Shaping a minibinder against an HK97 gp10 family phage protein

The target is an HK97 gp10 family phage protein from Gammaproteobacteria, or possibly one domain of it. Its site runs along a helical surface that mixes charged side chains with methionines and aromatic rings, and extends onto a nearby strand and loops.

Target sequence: MPRQSIETARAEIRTTLEKLIEEATTVVDGYWIEFRMMNMKLQERERKEGAPEGYLRGNYGPRITVRTGKTYIEWVFYGPGRYGGRKKSWGERVAPRKGPVYQMSQFAKKAQPWELEMIEEAENKLRPLRYAIEHVHGAQAYLSRLLSKMDKTETETLNSEEQE

Starting minibinder, 75 residues: MIEDELKKAGFTDKQIKVIKEAYKEFNELSKKSDYTQSDLKEYIKYALMYISDFESDEELYDTAIKVAKILEKNQ

Nothing here is measured in the laboratory: structures and binding outcomes alike are computed predictions. Each step edits the best design so far, which we call the template.

Should we worry that Tyr35→Leu, Asp39→Thr, Met49→Leu and Leu60→Gln together might wreck binding?

Result: Yes, binding is predicted to be far weaker. In the template, binder Tyr35 lies against target Met40 and hydrogen-bonds to Glu44, while binder Asp39 engages target Gln43 and Arg47. Binder Met49 nestles against target Trp32, Tyr78 and Ser89, and binder Leu60 also touches that serine. The variant cannot be placed reliably on the target, and no single edit can be blamed. We keep the starting design.

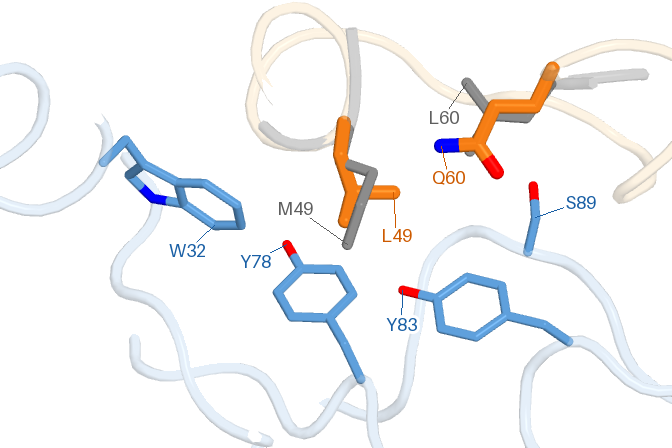
Met49→Leu and Leu60→Gln near target Trp32, Tyr78 and Ser89, with old side chains in gray, new ones in orange and target residues in blue. Each close-up shows one of several predicted models, with close polar atoms joined by dashes; the text follows the consensus of the predictions, so the two can differ.

What happens to binding in the Tyr50→Arg variant?

Result: It is expected to fall sharply. Tyr50, on the binder's third helix, rests against target Val28, Asp29 and Trp32 and hydrogen-bonds to the aspartate. Arginine forms a salt bridge with that aspartate but leaves the valine, and binder Asp57 and Leu60 lose interactions with target Ser89. Complementary charge is apparently not enough, perhaps because a long, flexible chain fits beside the tryptophan less well than a ring. The edit is dropped.

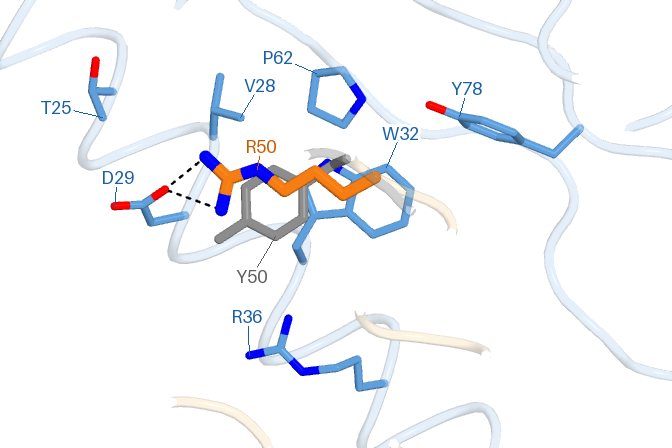
Tyr50→Arg with target Val28, Asp29 and Trp32.

What is the binding verdict on Met49→His?

Result: Unfavorable, with weaker predicted binding. At this third-helix position, histidine still meets target Trp32 and Tyr78 but no longer reaches Ser89, and binder Tyr46 comes away from target Phe35. A pliable, nonpolar methionine probably fills this aromatic patch better than a rigid, polar ring. Met49 stays.

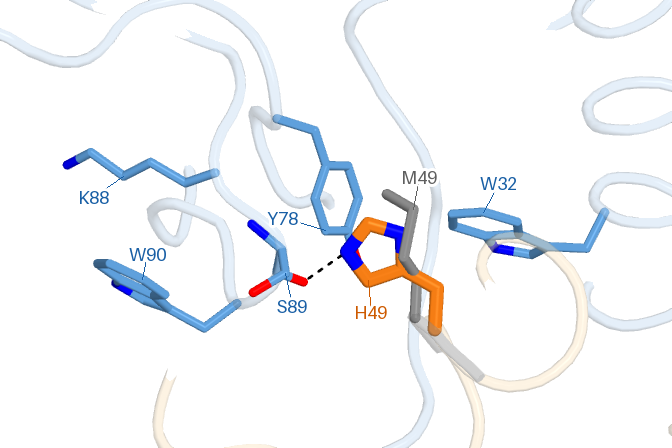
Met49→His among target Trp32, Tyr78, Ser89 and Trp90.

Is there reason to fear combining Glu25→Asp, Leu29→Ser, Met49→Leu and Ser56→Asn?

Result: Yes, modelled binding is much worse. Glu25, on the binder's second helix, touches target Ile33 and forms a salt bridge with Arg36. Binder Leu29 only grazes target Met37 and Met40, as binder Ser56 does target Trp90. Shortening the glutamate, or putting a branched leucine into the aromatic patch, could spoil the fit, but the variant has no dependable bound structure and the edits cannot be separated. None is kept.

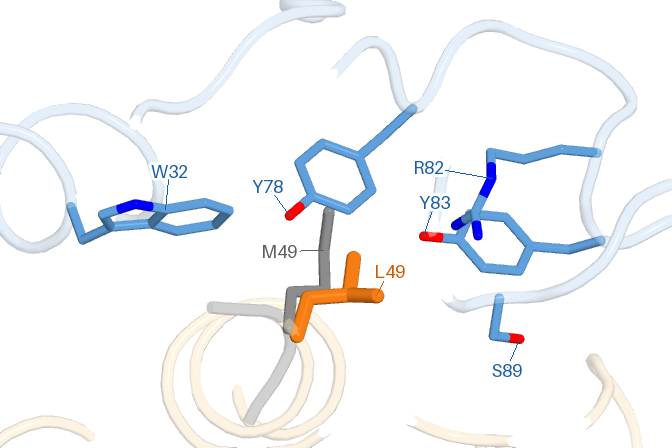
Met49→Leu with target Trp32, Tyr78 and Ser89.

How does binding respond to Glu25→Arg?

Result: It is predicted to drop steeply. The binder's glutamate pairs with target Arg36, so this edit puts a positive charge opposite another. Repulsion is a reasonable inference, although no trustworthy placement emerges to show the new contacts. The template stands.

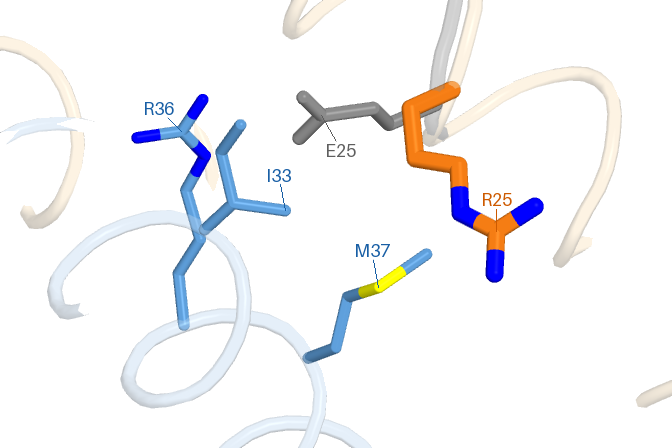
Glu25→Arg, overlaid on the template's pose, with target Ile33, Arg36 and Met37.

And the verdict on Glu25→Lys?

Result: Strongly unfavorable, with far weaker computed binding. Lysine lies against target Met37, giving up both the Ile33 contact and the Arg36 salt bridge. Binder Tyr43 loses its own contact with that methionine, and interactions with target Ser89 fall away. Together with the arginine step, this suggests that positive charge is unwelcome here. We retain Glu25.

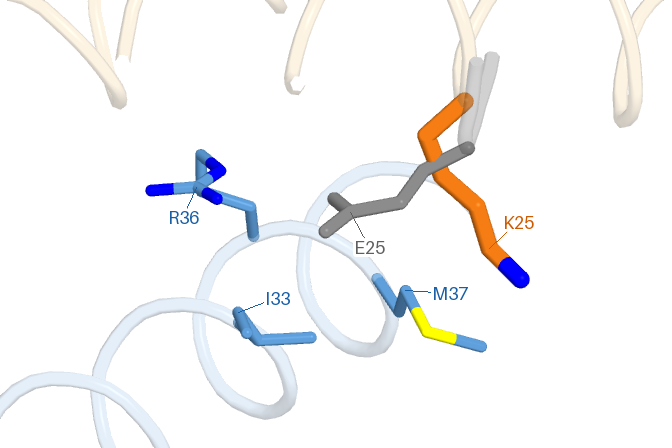
Glu25→Lys beside target Ile33, Arg36 and Met37.

Should Glu42→Asp make us nervous about binding?

Result: No, predicted binding is about the same. Glu42, on the binder's third helix, sits near the like charge of target Glu53. The shorter aspartate instead hydrogen-bonds to target Gln43, and binder Met49 picks up target Phe35. Meanwhile, target Ser89 loses its hydrogen bond from binder Asp57 and its contact with binder Leu60. Either gains and losses cancel, or those serine contacts matter little. The template is unchanged.

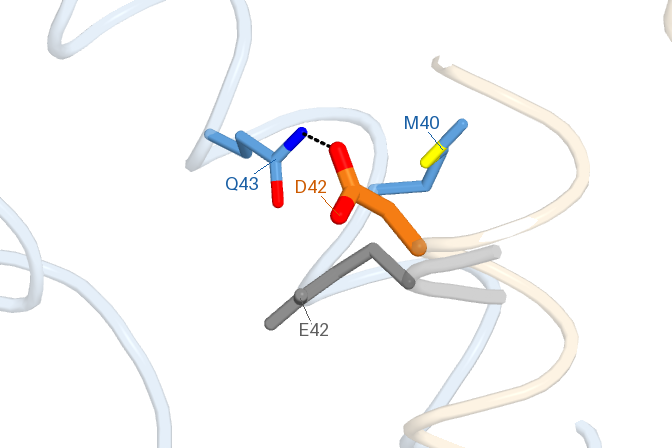
Glu42→Asp with target Met40 and Gln43.

What becomes of binding with Glu25→Asn, Asp39→Trp, Tyr43→Phe and Leu60→Gln?

Result: It is expected to decline greatly. These edits remove the binder acids that pair with target Arg36 and Arg47. They also take the hydroxyl from binder Tyr43, which lies across target Arg36, Met37 and Met40. Lost charge pairing is a plausible cause, but the variant's position on the target is too uncertain to interpret, and any of the edits may contribute. All are set aside.

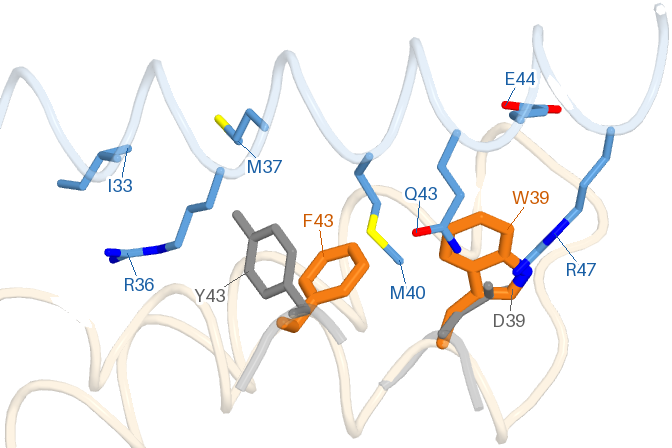
Asp39→Trp and Tyr43→Phe, overlaid on the template's pose, with target Arg36, Met40, Gln43 and Arg47.

How should we judge Asp39→Gln?

Result: Unfavorably, since binding is predicted to weaken. Asp39, on the binder's third helix, hydrogen-bonds to target Gln43 and forms a salt bridge with Arg47. Glutamine does neither and leans on target Met40. Polarity alone seems a poor substitute for a short acid beside that arginine, so Asp39 remains.

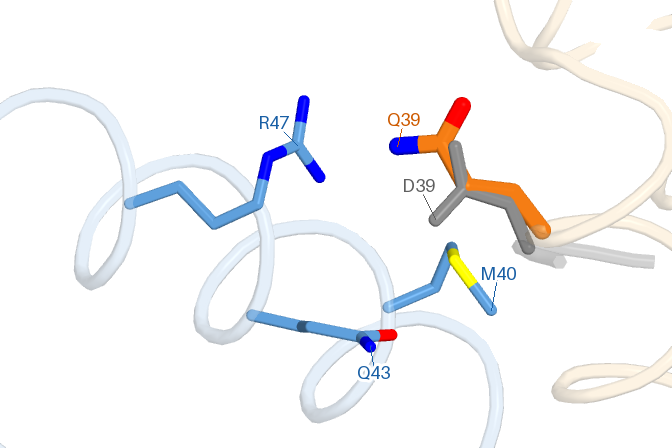
Asp39→Gln near target Met40, Gln43 and Arg47.

Might Tyr50→Phe damage binding?

Result: Yes, modelled binding worsens. Without the hydroxyl, the ring cannot hydrogen-bond to target Asp29, and of its former partners it keeps only Trp32. The binder shifts, gaining contacts with target Gln43 and Trp90 while losing some with Ser89. A polar group on this ring may therefore help hold the binder in register. The edit is not carried forward.

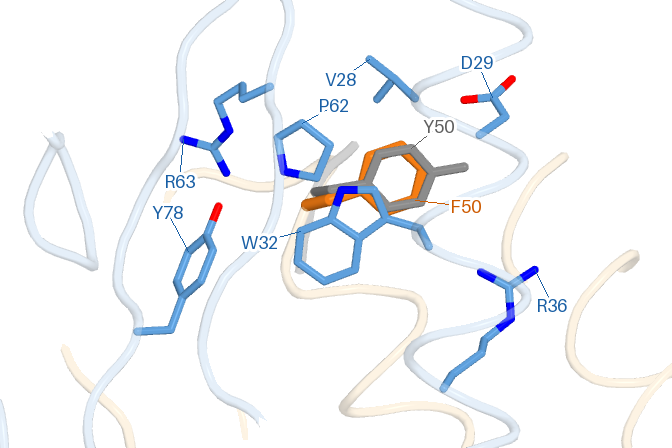
Tyr50→Phe with target Val28, Asp29 and Trp32.

Which way does binding go with Glu25→Gln?

Result: It is predicted to go down. Glutamine has nearly the shape of glutamate and still touches target Ile33, but the salt bridge to Arg36 becomes a hydrogen bond. Elsewhere, contacts with target Met37 and Ser89 are lost. Neutralizing this position costs less than reversing its charge, which suggests that the negative charge itself matters. We keep the glutamate.

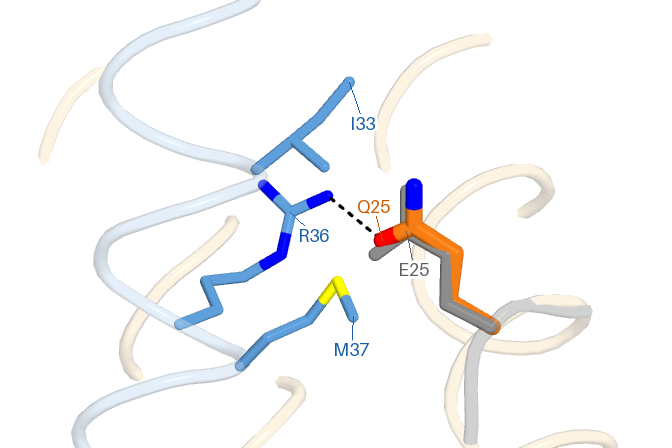
Glu25→Gln beside target Ile33, Arg36 and Met37.

What is the verdict on Ala47→Tyr?

Result: Unfavorable, with much weaker predicted binding. Ala47, on the binder's third helix, only brushes target Arg36. Tyrosine presses against that arginine and hydrogen-bonds to it, and new contacts appear at target Gln43 and Trp90. However, binder Ser33 and Tyr35 lose their hydrogen bonds to target Glu44, and binder Glu25 leaves target Ile33. The added bulk may pry open part of the interface. Ala47 stays.

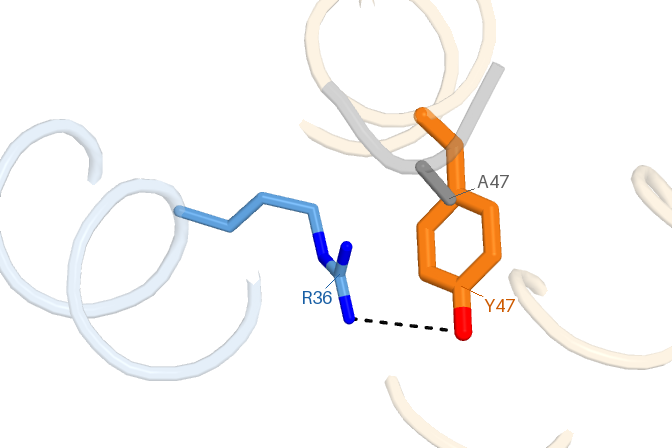
Ala47→Tyr with target Arg36.

Should we worry that Tyr50→His might wreck binding?

Result: No, it is predicted to enhance it. Histidine gives up target Val28 but preserves the hydrogen bond to Asp29 and the contact with Trp32. Binder Met49 and Phe54 now reach target Trp90, and binder Asp57 meets target Tyr83, although contacts with target Ile33 and Ser89 are lost. Phenylalanine offers a ring without a polar group, and arginine a polar group without a ring. Histidine has both, like tyrosine, and its smaller size may let the binder settle more comfortably. This variant becomes the template.

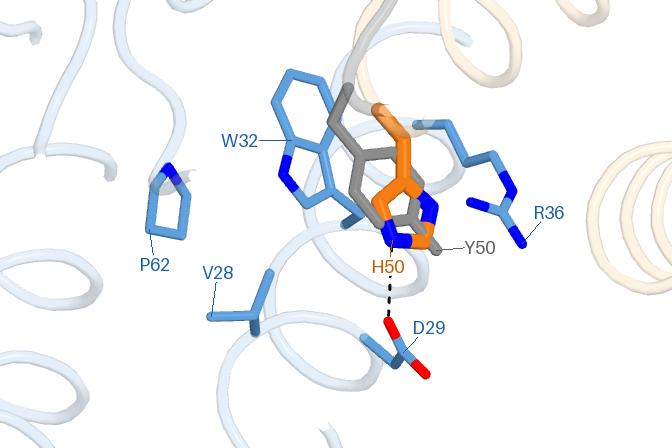
Tyr50→His with target Val28, Asp29 and Trp32.

What happens to binding when we add Met1→Ser, Lys14→Tyr, Asp53→Glu and Asp57→Glu?

Result: It is expected to go up. Lys14, on the binder's second helix, has no lasting partner, whereas tyrosine lies against target Thr25 and Asp29 and hydrogen-bonds to the aspartate. Binder Glu53, in a loop, maintains the existing salt bridge with target Arg63. On the binder's fourth helix, position 57 trades target Tyr83 for Trp90, while binder Phe54 stops packing against that tryptophan. Binder position 1 makes no consistent contact before or after. The new tyrosine is a tempting explanation, but no variant isolates it. All four edits enter the template, alongside His50.

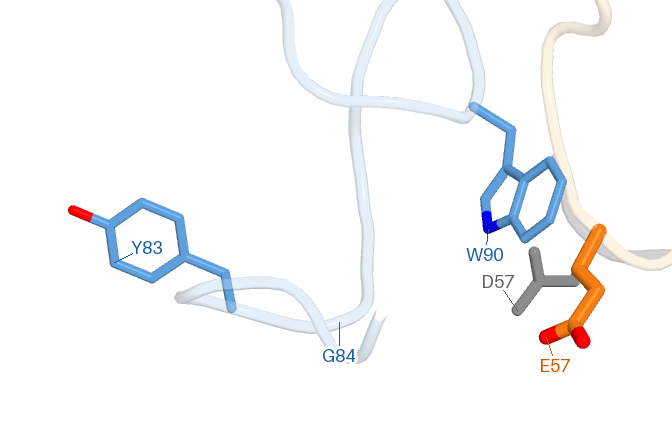
Asp57→Glu near target Tyr83, Gly84 and Trp90.

Where does the verdict fall on Lys41→His?

Result: Indifferent, with no real change in computed binding. Although this position is on the binder's third helix, neither side chain engages the target consistently, which probably explains the tolerance. The template keeps Lys41.

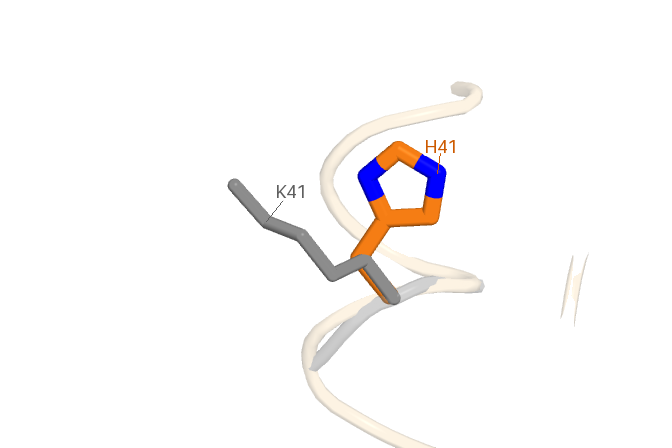
Lys41→His, with no target residue close enough to be drawn.

Is Tyr35→Phe a threat to binding?

Result: No, the prediction leaves binding about where it is. In this binder loop, phenylalanine still covers target Met40 and rests against Glu44 in place of the hydrogen bond. Binder Glu25 also loses a contact with target Met37. The ring appears to matter more than the hydroxyl here, in contrast to the same substitution at binder position 50. With no clear gain, Tyr35 stays.

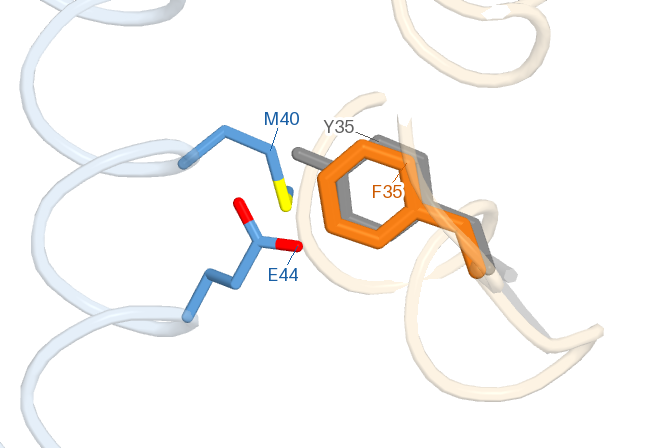
Tyr35→Phe with target Met40 and Glu44.

The best design overall carries Met1→Ser, Lys14→Tyr, Tyr50→His, Asp53→Glu and Asp57→Glu. It is predicted to bind far better than the starting design, and its interface is modelled with confidence.

Final sequence: SIEDELKKAGFTDYQIKVIKEAYKEFNELSKKSDYTQSDLKEYIKYALMHISEFESEEELYDTAIKVAKILEKNQ

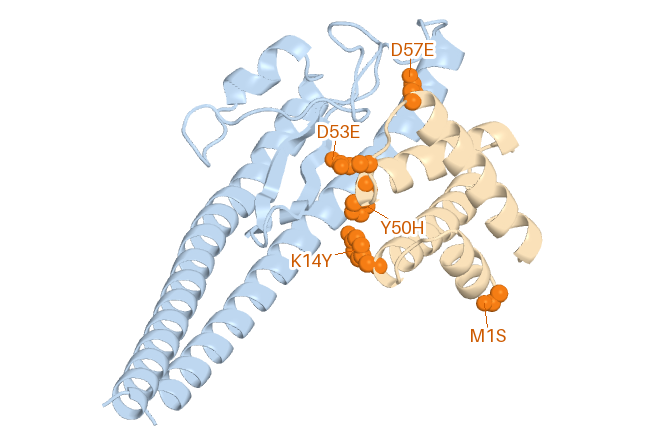
The whole final complex, with the target in pale blue, the binder in pale orange and side chains that differ from the start as orange spheres.

So what does this target want from a binder? The predictions favor acids facing its arginines, especially binder Glu25 opposite target Arg36 and binder Asp39 opposite target Arg47. The final model also pairs binder Glu42 with target Arg57 and binder Glu53 with target Arg63, though neither charge is tested by removal. In the middle, binder Tyr43 and Tyr46 cover the target helix around Arg36, and either tyrosine or phenylalanine at binder position 35 serves against target Met40.

Around target Trp32, the predictions favor a flexible, nonpolar methionine at binder position 49 and a compact, hydrogen-bonding ring at 50, where histidine is the best of those tried. Binder Tyr14 beside target Asp29 and binder Glu57 beside target Trp90 are supported only as part of a group of edits. The predictions argue against neutralizing the binder's acids at 25 or 39, putting histidine at 49, or leaving the ring at 50 without a polar group. Among single edits, they argue most strongly against positive charge at 25, arginine at 50 and a bulky ring at 47.